Scientist: The target is the SlyX protein from Alphaproteobacteria: MDLGEIVTTERAEIAIKTLDIVESENKKLIARVKELEYDCAELSKKNSEMSERIKKLAMRQPSWPKGFRPQGRRPDNRREQR

The starting design is a 70-residue minibinder: SDEDEEQEEVEALIEEAEEFADELEEEAGDDGDEATKYIIKVIRNAIKQPRTLFRKIKKLRKLKKLLRRN

Folding the sequences together gives this model.
């Protein structure tokens, strides 16, 4: 980067060093974001797999009596508020 | 935590870079040339990224904790 006539050589070097340091920190932060995104994606995948396994285990008890609803006793007002 | 200390160090760097850009802008005044205006703009743009990235890191850390509780 040529900062010649507008900025003294000393100030130009300071500006270049400042930009280098900030960009180096940006690269580190970007890498951390990607690592966290990967961690979250893996955890989300495991949670989904666990939820599916729980659903399959619950389905292996299909011996509910006829007419019995699996969600409770009052299907029309299952969300009573408060 | 080590992450909070790193964020403080980067915030101090950002503040120093912002002060430097402010000094250049005051020295250039209204009659500053294009290269000086370019340098100021590049510095100001570069210091915006770390704040955005730290915000995203904090959100991802919270999400990671929530996902681990399951």
């Amino acid at each position: 980067m040529d900062l010649g006539e507008i900025v003294t050589t000393e100030r130009a070097e300071i500006a270049i060093k400042t930009l280098d340091i900030v960009e180096s920190e940006n690269k580190k932060l970007i890498a951390r974001v990607k690592e966290l995104e990967y961690d979250c994606a893996e955890l989300s995948k495991k949670n989904s797999e666990m939820s599916e396994r729980i659903k399959k285990l619950a389905m292996r008890q299909p011996s509910w009596p006829k007419g019995f609803r699996p969600q409770g006793r009052r299907p029309d007002n299952r969300r009573e508020q408060r | 935590s080590d992450e909070d200390e790193e964020q403080e160090e980067v915030e101090a760097l950002i503040e120093e870079a912002e002060e430097f850009a402010d000094e250049l802008e005051e020295e250039a005044g209204d009659d500053g040339d294009e290269a000086t205006k370019y340098i100021i703009k590049v510095i100001r743009n570069a210091i915006k990224q770390p704040r955005t990235l730290f915000r995203k890191i904090k959100k991802l850390r919270k999400l990671k904790k929530l996902l681990r509780r399951n």

Colleague: All structures and outcomes here are computed predictions, and none has been tested by experiment.

Scientist: The first mutant changes the binder by Glu27→Asp, Asp33→Ser and Lys56→Arg. What happens?

Colleague: Originally, Glu27 forms a salt bridge with target Arg11, Asp33 rests against target Ile6, and Lys56 lies on target Val33 while pairing with target Glu37. The combination is predicted to be neutral, so the starting design remains the baseline. Ser33 loses the Ile6 contact, but both salt bridges survive, probably because those replacements preserve charge.

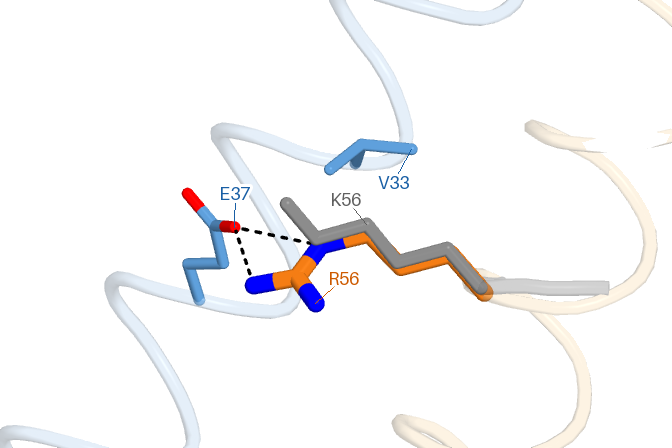
Binder Lys56→Arg is shown with the old side chain in gray, the new one in orange, and target Val33 and Glu37 in blue. Dashes in these pictures mark polar contacts in a single prediction; some don't hold up in repeat predictions, and the text doesn't count them.

Scientist: What about Leu13→Lys, Asp33→Tyr and Lys64→Phe?

Colleague: Leu13, in the binder's first helix, covers target Ile21 and Val22. Loop residue Asp33 meets target Ile6, and Lys64, in the second helix, pairs with target Asp39. The calculation strongly disfavors this mutant. Lys13 gains a salt bridge to target Glu25 but leaves Val22, Tyr33 only grazes the target, and Phe64 trades a salt bridge for contact with target Cys40 and Leu43. Lost hydrophobic cover and the broken charge pair may both contribute.

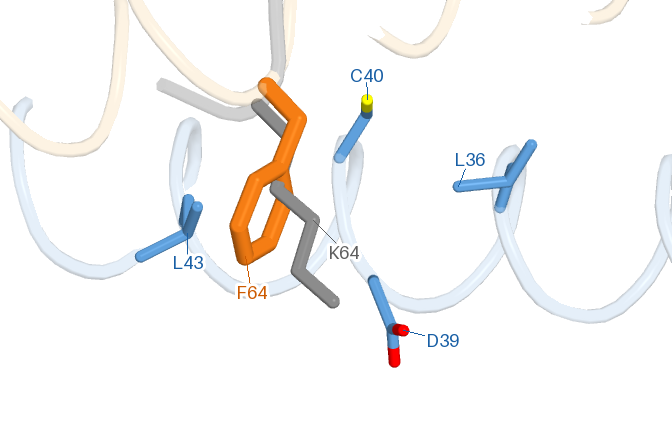
Binder Lys64→Phe is shown with target Leu36, Asp39, Cys40 and Leu43.

Scientist: How do Leu60→Lys, Leu67→Asn and Asn70→Trp fare?

Colleague: Binder Leu60 sits against target Val33, Leu36 and Glu37, and binder Leu67 against target Cys40 and Leu43, while the terminal Asn70 hardly reaches the target. Predicted affinity is far lower. The binder has no reliable placement, so new contacts cannot be described. Polar side chains in place of the two leucines plausibly suit this largely hydrophobic stretch poorly.

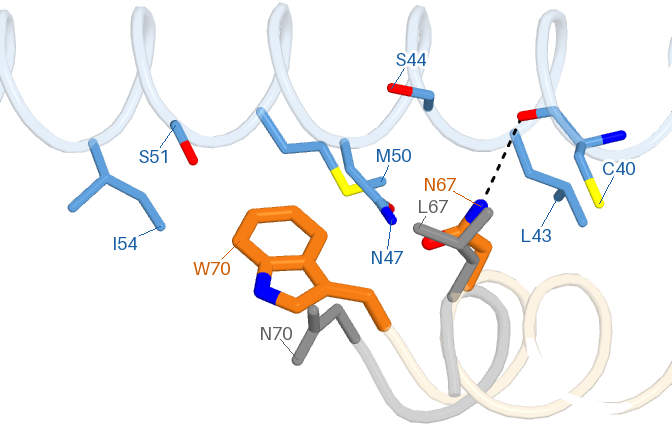
Binder Leu67→Asn and Asn70→Trp appear with target residues including Cys40, Leu43, Asn47 and Met50.

Scientist: And Pro50→Gly alone?

Colleague: Pro50, in the binder's second helix, leans on target Asn26. The replacement is predicted to be beneficial and becomes the baseline. Gly50 only brushes target Asn26 and Leu29, but contacts shift elsewhere. Binder Phe20 gains target Thr18, binder Glu3 takes over from Glu6 in pairing with target Arg32, and Glu6 no longer sits near the like-charged target Glu25. Removing the rigid proline ring may let the helices settle more comfortably.

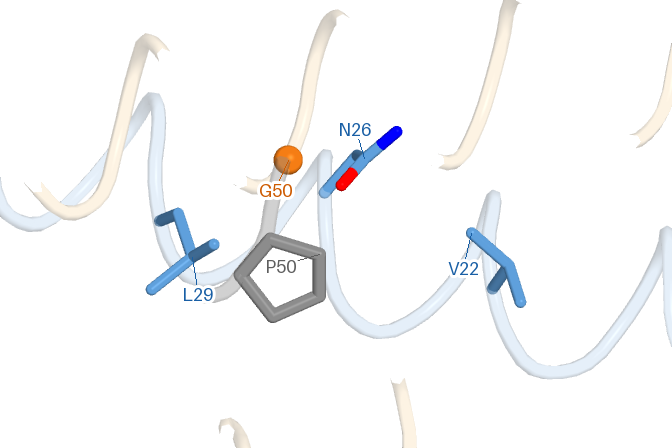
Binder Pro50→Gly is shown with target Val22, Asn26 and Leu29.

Scientist: With Gly50 in place, what do Ala35→Ser, Ile47→Ala and Arg68→Gln do?

Colleague: Ala35 has no stable contact, Ile47 skims target Val22, and Arg68 rests on target Leu43. Predicted affinity is about the same, and the baseline stays. The new residues keep the same contact pattern, which suggests that lying against Leu43 does not require arginine's charge.

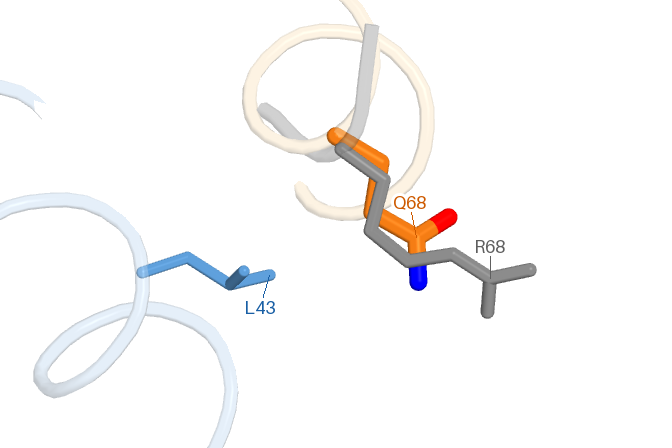
Binder Arg68→Gln is shown beside target Leu43.

Scientist: What follows from Phe20→Tyr, Ile43→Tyr and Leu60→Asn?

Colleague: Binder Phe20 covers target Ile14, Ala15 and Thr18, binder Ile43 meets target Ala15 and Leu19, and binder Leu60 contacts target Val33, Leu36 and Glu37. This set is predicted to be highly deleterious, and no dependable arrangement of the complex emerges. All three replacements add polarity at hydrophobic contacts, and Tyr43 adds bulk, so any of them could be responsible.

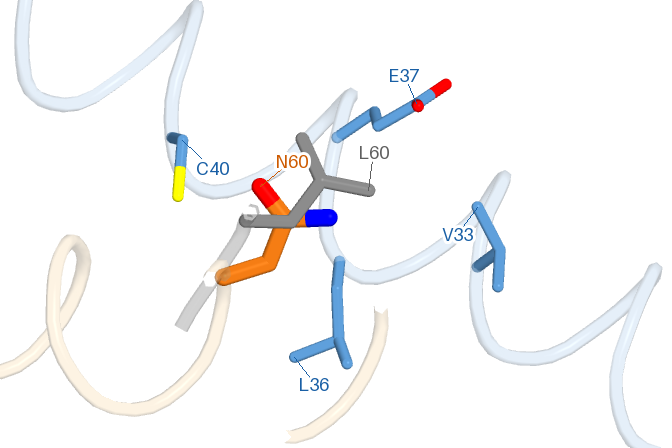
Binder Leu60→Asn is shown with target Val33, Leu36, Glu37 and Cys40.

Scientist: What does Asp31→Tyr do?

Colleague: Asp31 lies in the binder's loop, with no lasting target contact. The calculation is indifferent to the replacement, so it is not kept. The tyrosine finds no steady partner either, which probably leaves its ring with little to contribute.

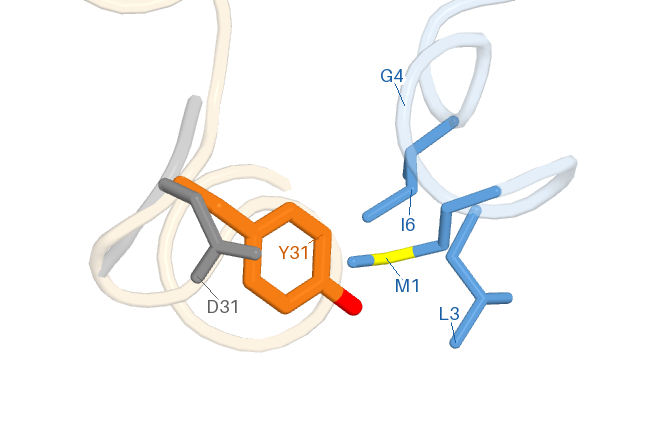
Binder Asp31→Tyr is shown with target Met1, Leu3, Gly4 and Ile6.

Scientist: How about Leu24→Val, Ala28→Phe and Ala46→Val?

Colleague: Leu24 lightly touches target Ala15, Ala28 has no regular contact, and Ala46 sits on target Val22 with a backbone hydrogen bond to target Asn26. This mutant is disfavored by the calculation. Val24 loses its light contact, Phe28 reaches target Arg11, and Val46 adds target Glu23. Meanwhile, Asn26 loses its hydrogen bond with binder Gln49 and its contact with binder Leu53. Added bulk may disturb the fit there, though no single replacement can be blamed.

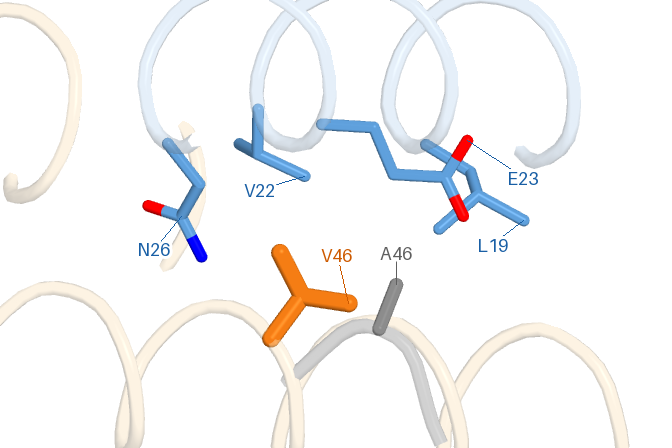
Binder Ala46→Val is shown with target Leu19, Val22, Glu23 and Asn26.

Scientist: What happens with Lys56→Arg by itself?

Colleague: Lys56 lies across target Val33 and forms a salt bridge with target Glu37. The replacement is predicted to be neutral, leaving the baseline as it is. Arginine makes the same contacts, so either long, positive side chain appears to serve.

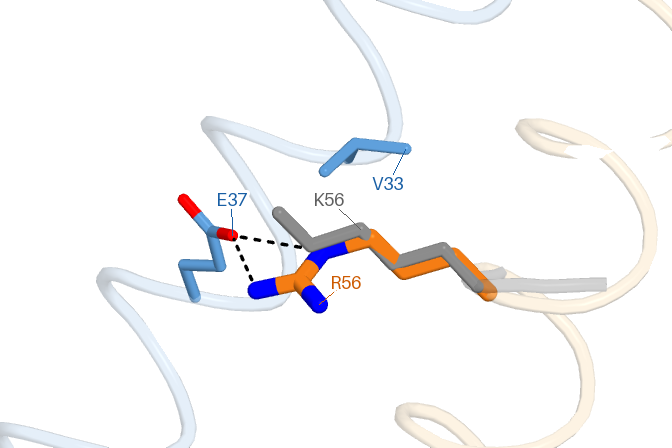
Binder Lys56→Arg is shown beside target Val33 and Glu37.

Scientist: And Glu8→Ala, Phe54→Val and Lys56→Arg together?

Colleague: In the baseline, neither Glu8 nor Phe54 contacts the target consistently, while Lys56 meets target Val33 and Glu37. Predicted affinity is higher, and all three replacements join Gly50 in the new baseline. Ala8 stays off the interface, Val54 just reaches target Leu29, and Arg56 keeps the lysine's partners. Since Arg56 alone is neutral, the gain presumably involves one or both of the others, but the contacts do not explain it.

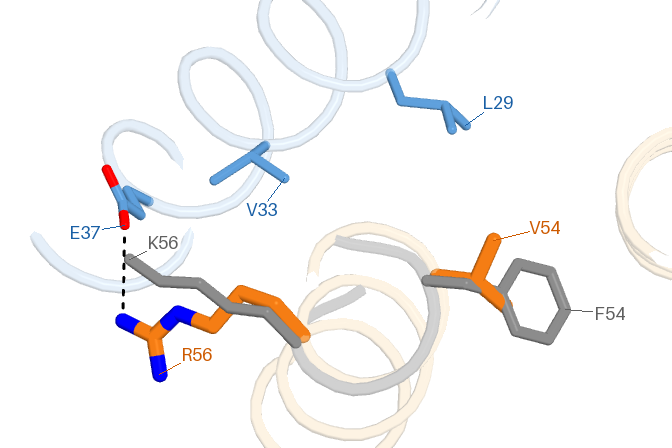
Binder Lys56→Arg and Phe54→Val appear with target Leu29, Val33 and Glu37.

Scientist: From there, what do Ala46→Glu, Gln49→His and Ile57→Ala give?

Colleague: Ala46 rests on target Val22, both it and Gln49 hydrogen-bond to target Asn26, and Ile57 nestles among target Leu29, Arg32, Val33 and Leu36. The mutant is heavily disfavored by the calculation. Glu46 hydrogen-bonds to Asn26 but brings negative charge close to target Glu23. His49 loses the glutamine's hydrogen bond, and Ala57 scarcely reaches Val33 and Leu36. Repulsion and lost packing probably outweigh the new contacts.

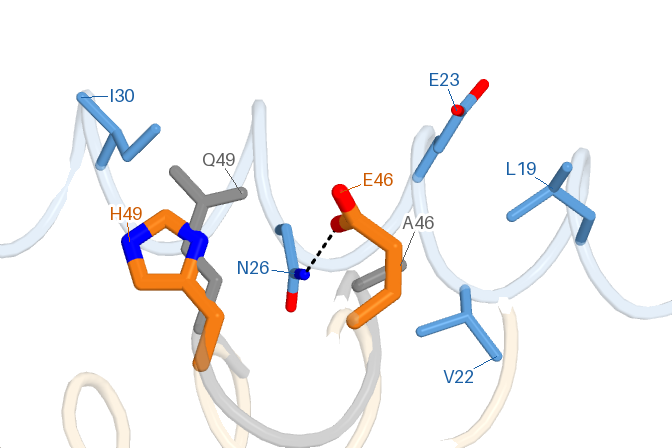
Binder Ala46→Glu and Gln49→His appear with target Leu19, Val22, Glu23, Asn26 and Ile30.

Scientist: What about Asp31→Tyr, Thr36→Leu and Val42→Lys?

Colleague: Of these binder residues, only Val42 has a steady partner, target Leu19. Predicted affinity hardly changes, and the baseline stands. Tyr31 grazes target Val7 and Thr8, Leu36 meets target Arg11, and Lys42 keeps Leu19. Binder Leu24 gains contact with target Ala15 while binder Phe20 loses it, so the rearrangement may bring little net benefit.

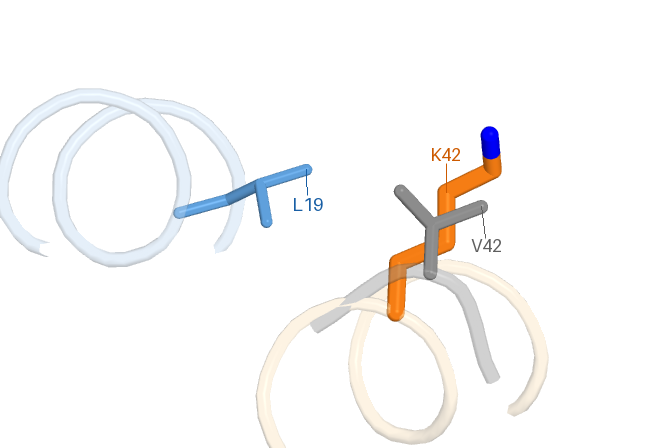
Binder Val42→Lys is shown beside target Leu19.

Scientist: How does Val42→Lys fare on its own?

Colleague: The valine again starts against target Leu19. The calculation shows no real preference, so valine stays. Lys42 maintains that contact, probably because the hydrocarbon part of its side chain can lie on the leucine while the charged tip stays exposed.

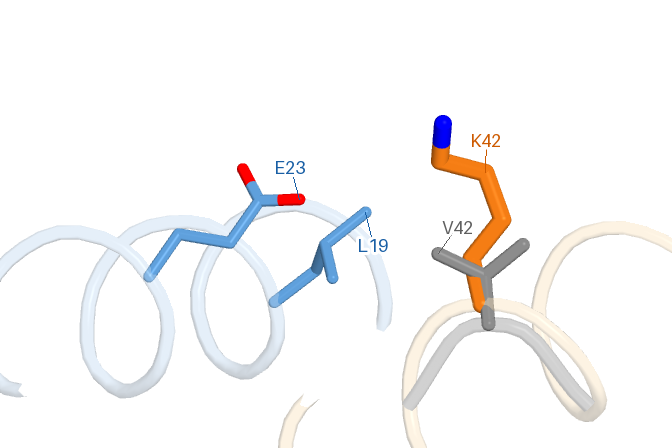
Binder Val42→Lys is shown with target Leu19 and Glu23.

Scientist: What is the effect of Ile57→Val?

Colleague: Ile57 contacts target Leu29, Arg32, Val33 and Leu36. Shortening it is predicted to be neutral, and the baseline keeps isoleucine. Val57 retains only Arg32 as a firm contact, but binder Val54 now settles against Leu29, which may compensate.

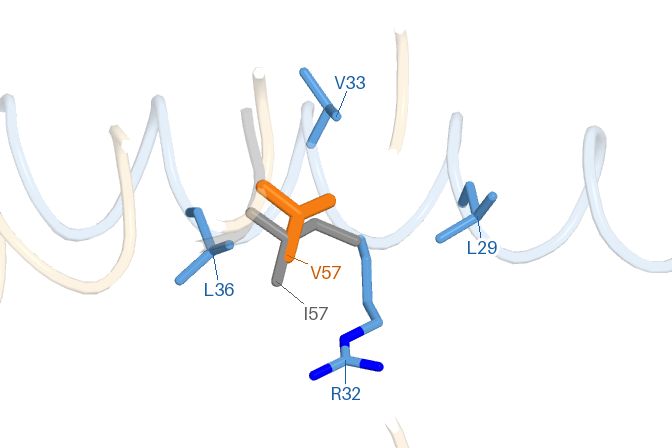
Binder Ile57→Val is shown with target Leu29, Arg32, Val33 and Leu36.

Scientist: And Asp31→Tyr on the current baseline?

Colleague: Asp31 still has no consistent partner on the target. Predicted affinity is essentially unchanged, so the replacement is not carried forward. Tyr31 makes no stable contact either, suggesting again that this loop position matters little to the interface.

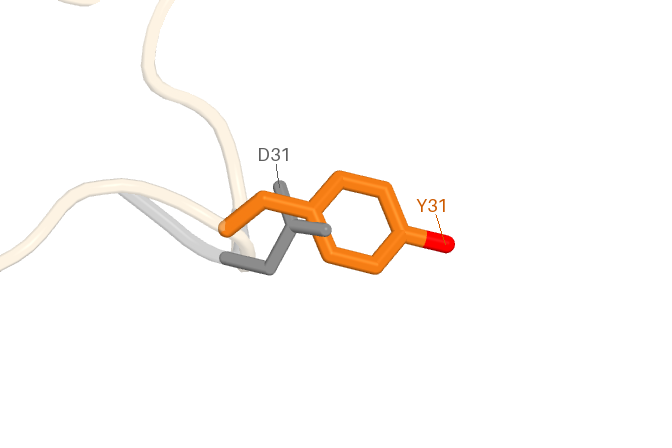
Binder Asp31→Tyr is shown with no target residue near enough to draw.

Scientist: What comes of Leu53→Asp, Arg56→His and Ile57→Ser?

Colleague: Binder Leu53 lies against target Asn26, Leu29 and Ile30, binder Arg56 meets target Val33 and Glu37, and binder Ile57 contacts target Leu29, Arg32, Val33 and Leu36. The combination is predicted to be severely deleterious. The binder cannot be placed with confidence. Aspartate and serine are probably poor cover for this hydrophobic patch, and the shorter, mostly uncharged histidine is unlikely to preserve the salt bridge, but their effects cannot be separated.

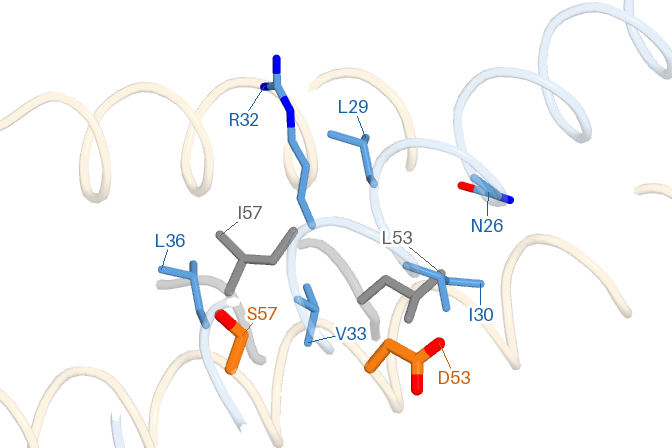
Binder Leu53→Asp and Ile57→Ser appear with target Asn26, Leu29, Ile30, Arg32, Val33 and Leu36.

Scientist: Which design is best overall?

Colleague: It carries Glu8→Ala, Pro50→Gly, Phe54→Val and Lys56→Arg. The calculation strongly favors it over the start, and its interface is predicted with confidence.

Its sequence is: SDEDEEQAEVEALIEEAEEFADELEEEAGDDGDEATKYIIKVIRNAIKQGRTLVRRIKKLRKLKKLLRRN

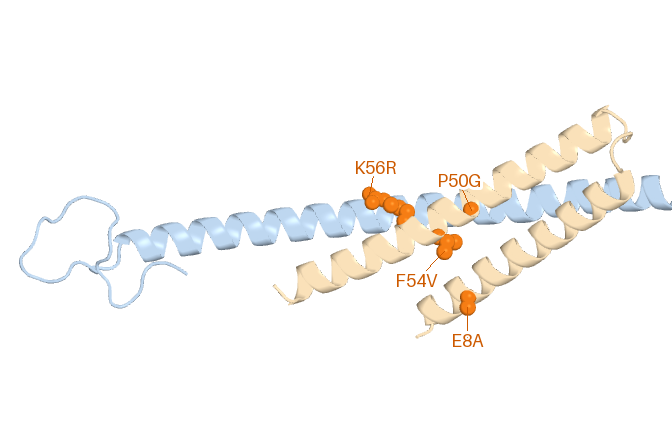
The final complex shows the target in pale blue and the binder in pale orange, with side chains that differ from the start as orange spheres.

Scientist: So what does this target want from a binder?

Colleague: The predictions favor a long hydrophobic face laid along the target's helix. Binder Leu53, Ile57, Leu60 and Leu67 cover the target from Leu29 to Leu43, while binder Leu13, Phe20 and Ile43 cover it from Ile14 to Val22. Around target Asn26, the favored design has a small Ala46, a hydrogen-bonding Gln49, and glycine rather than proline at position 50. Complementary charges line the edges: binder Glu23 and Glu27 pair with target Arg11, binder Glu3 with target Arg32, binder Arg56 with target Glu37, and binder Lys64 with target Asp39.

The calculation tolerates lysine at binder positions 42 and 56, valine at 57 and tyrosine at 31, without rewarding them. It disfavors mutants that put polar or charged side chains on the main hydrophobic positions, or that enlarge position 46 and lose the hydrogen bond from position 49. Those warnings come from combined replacements, so they apply more firmly to the patches than to any one residue.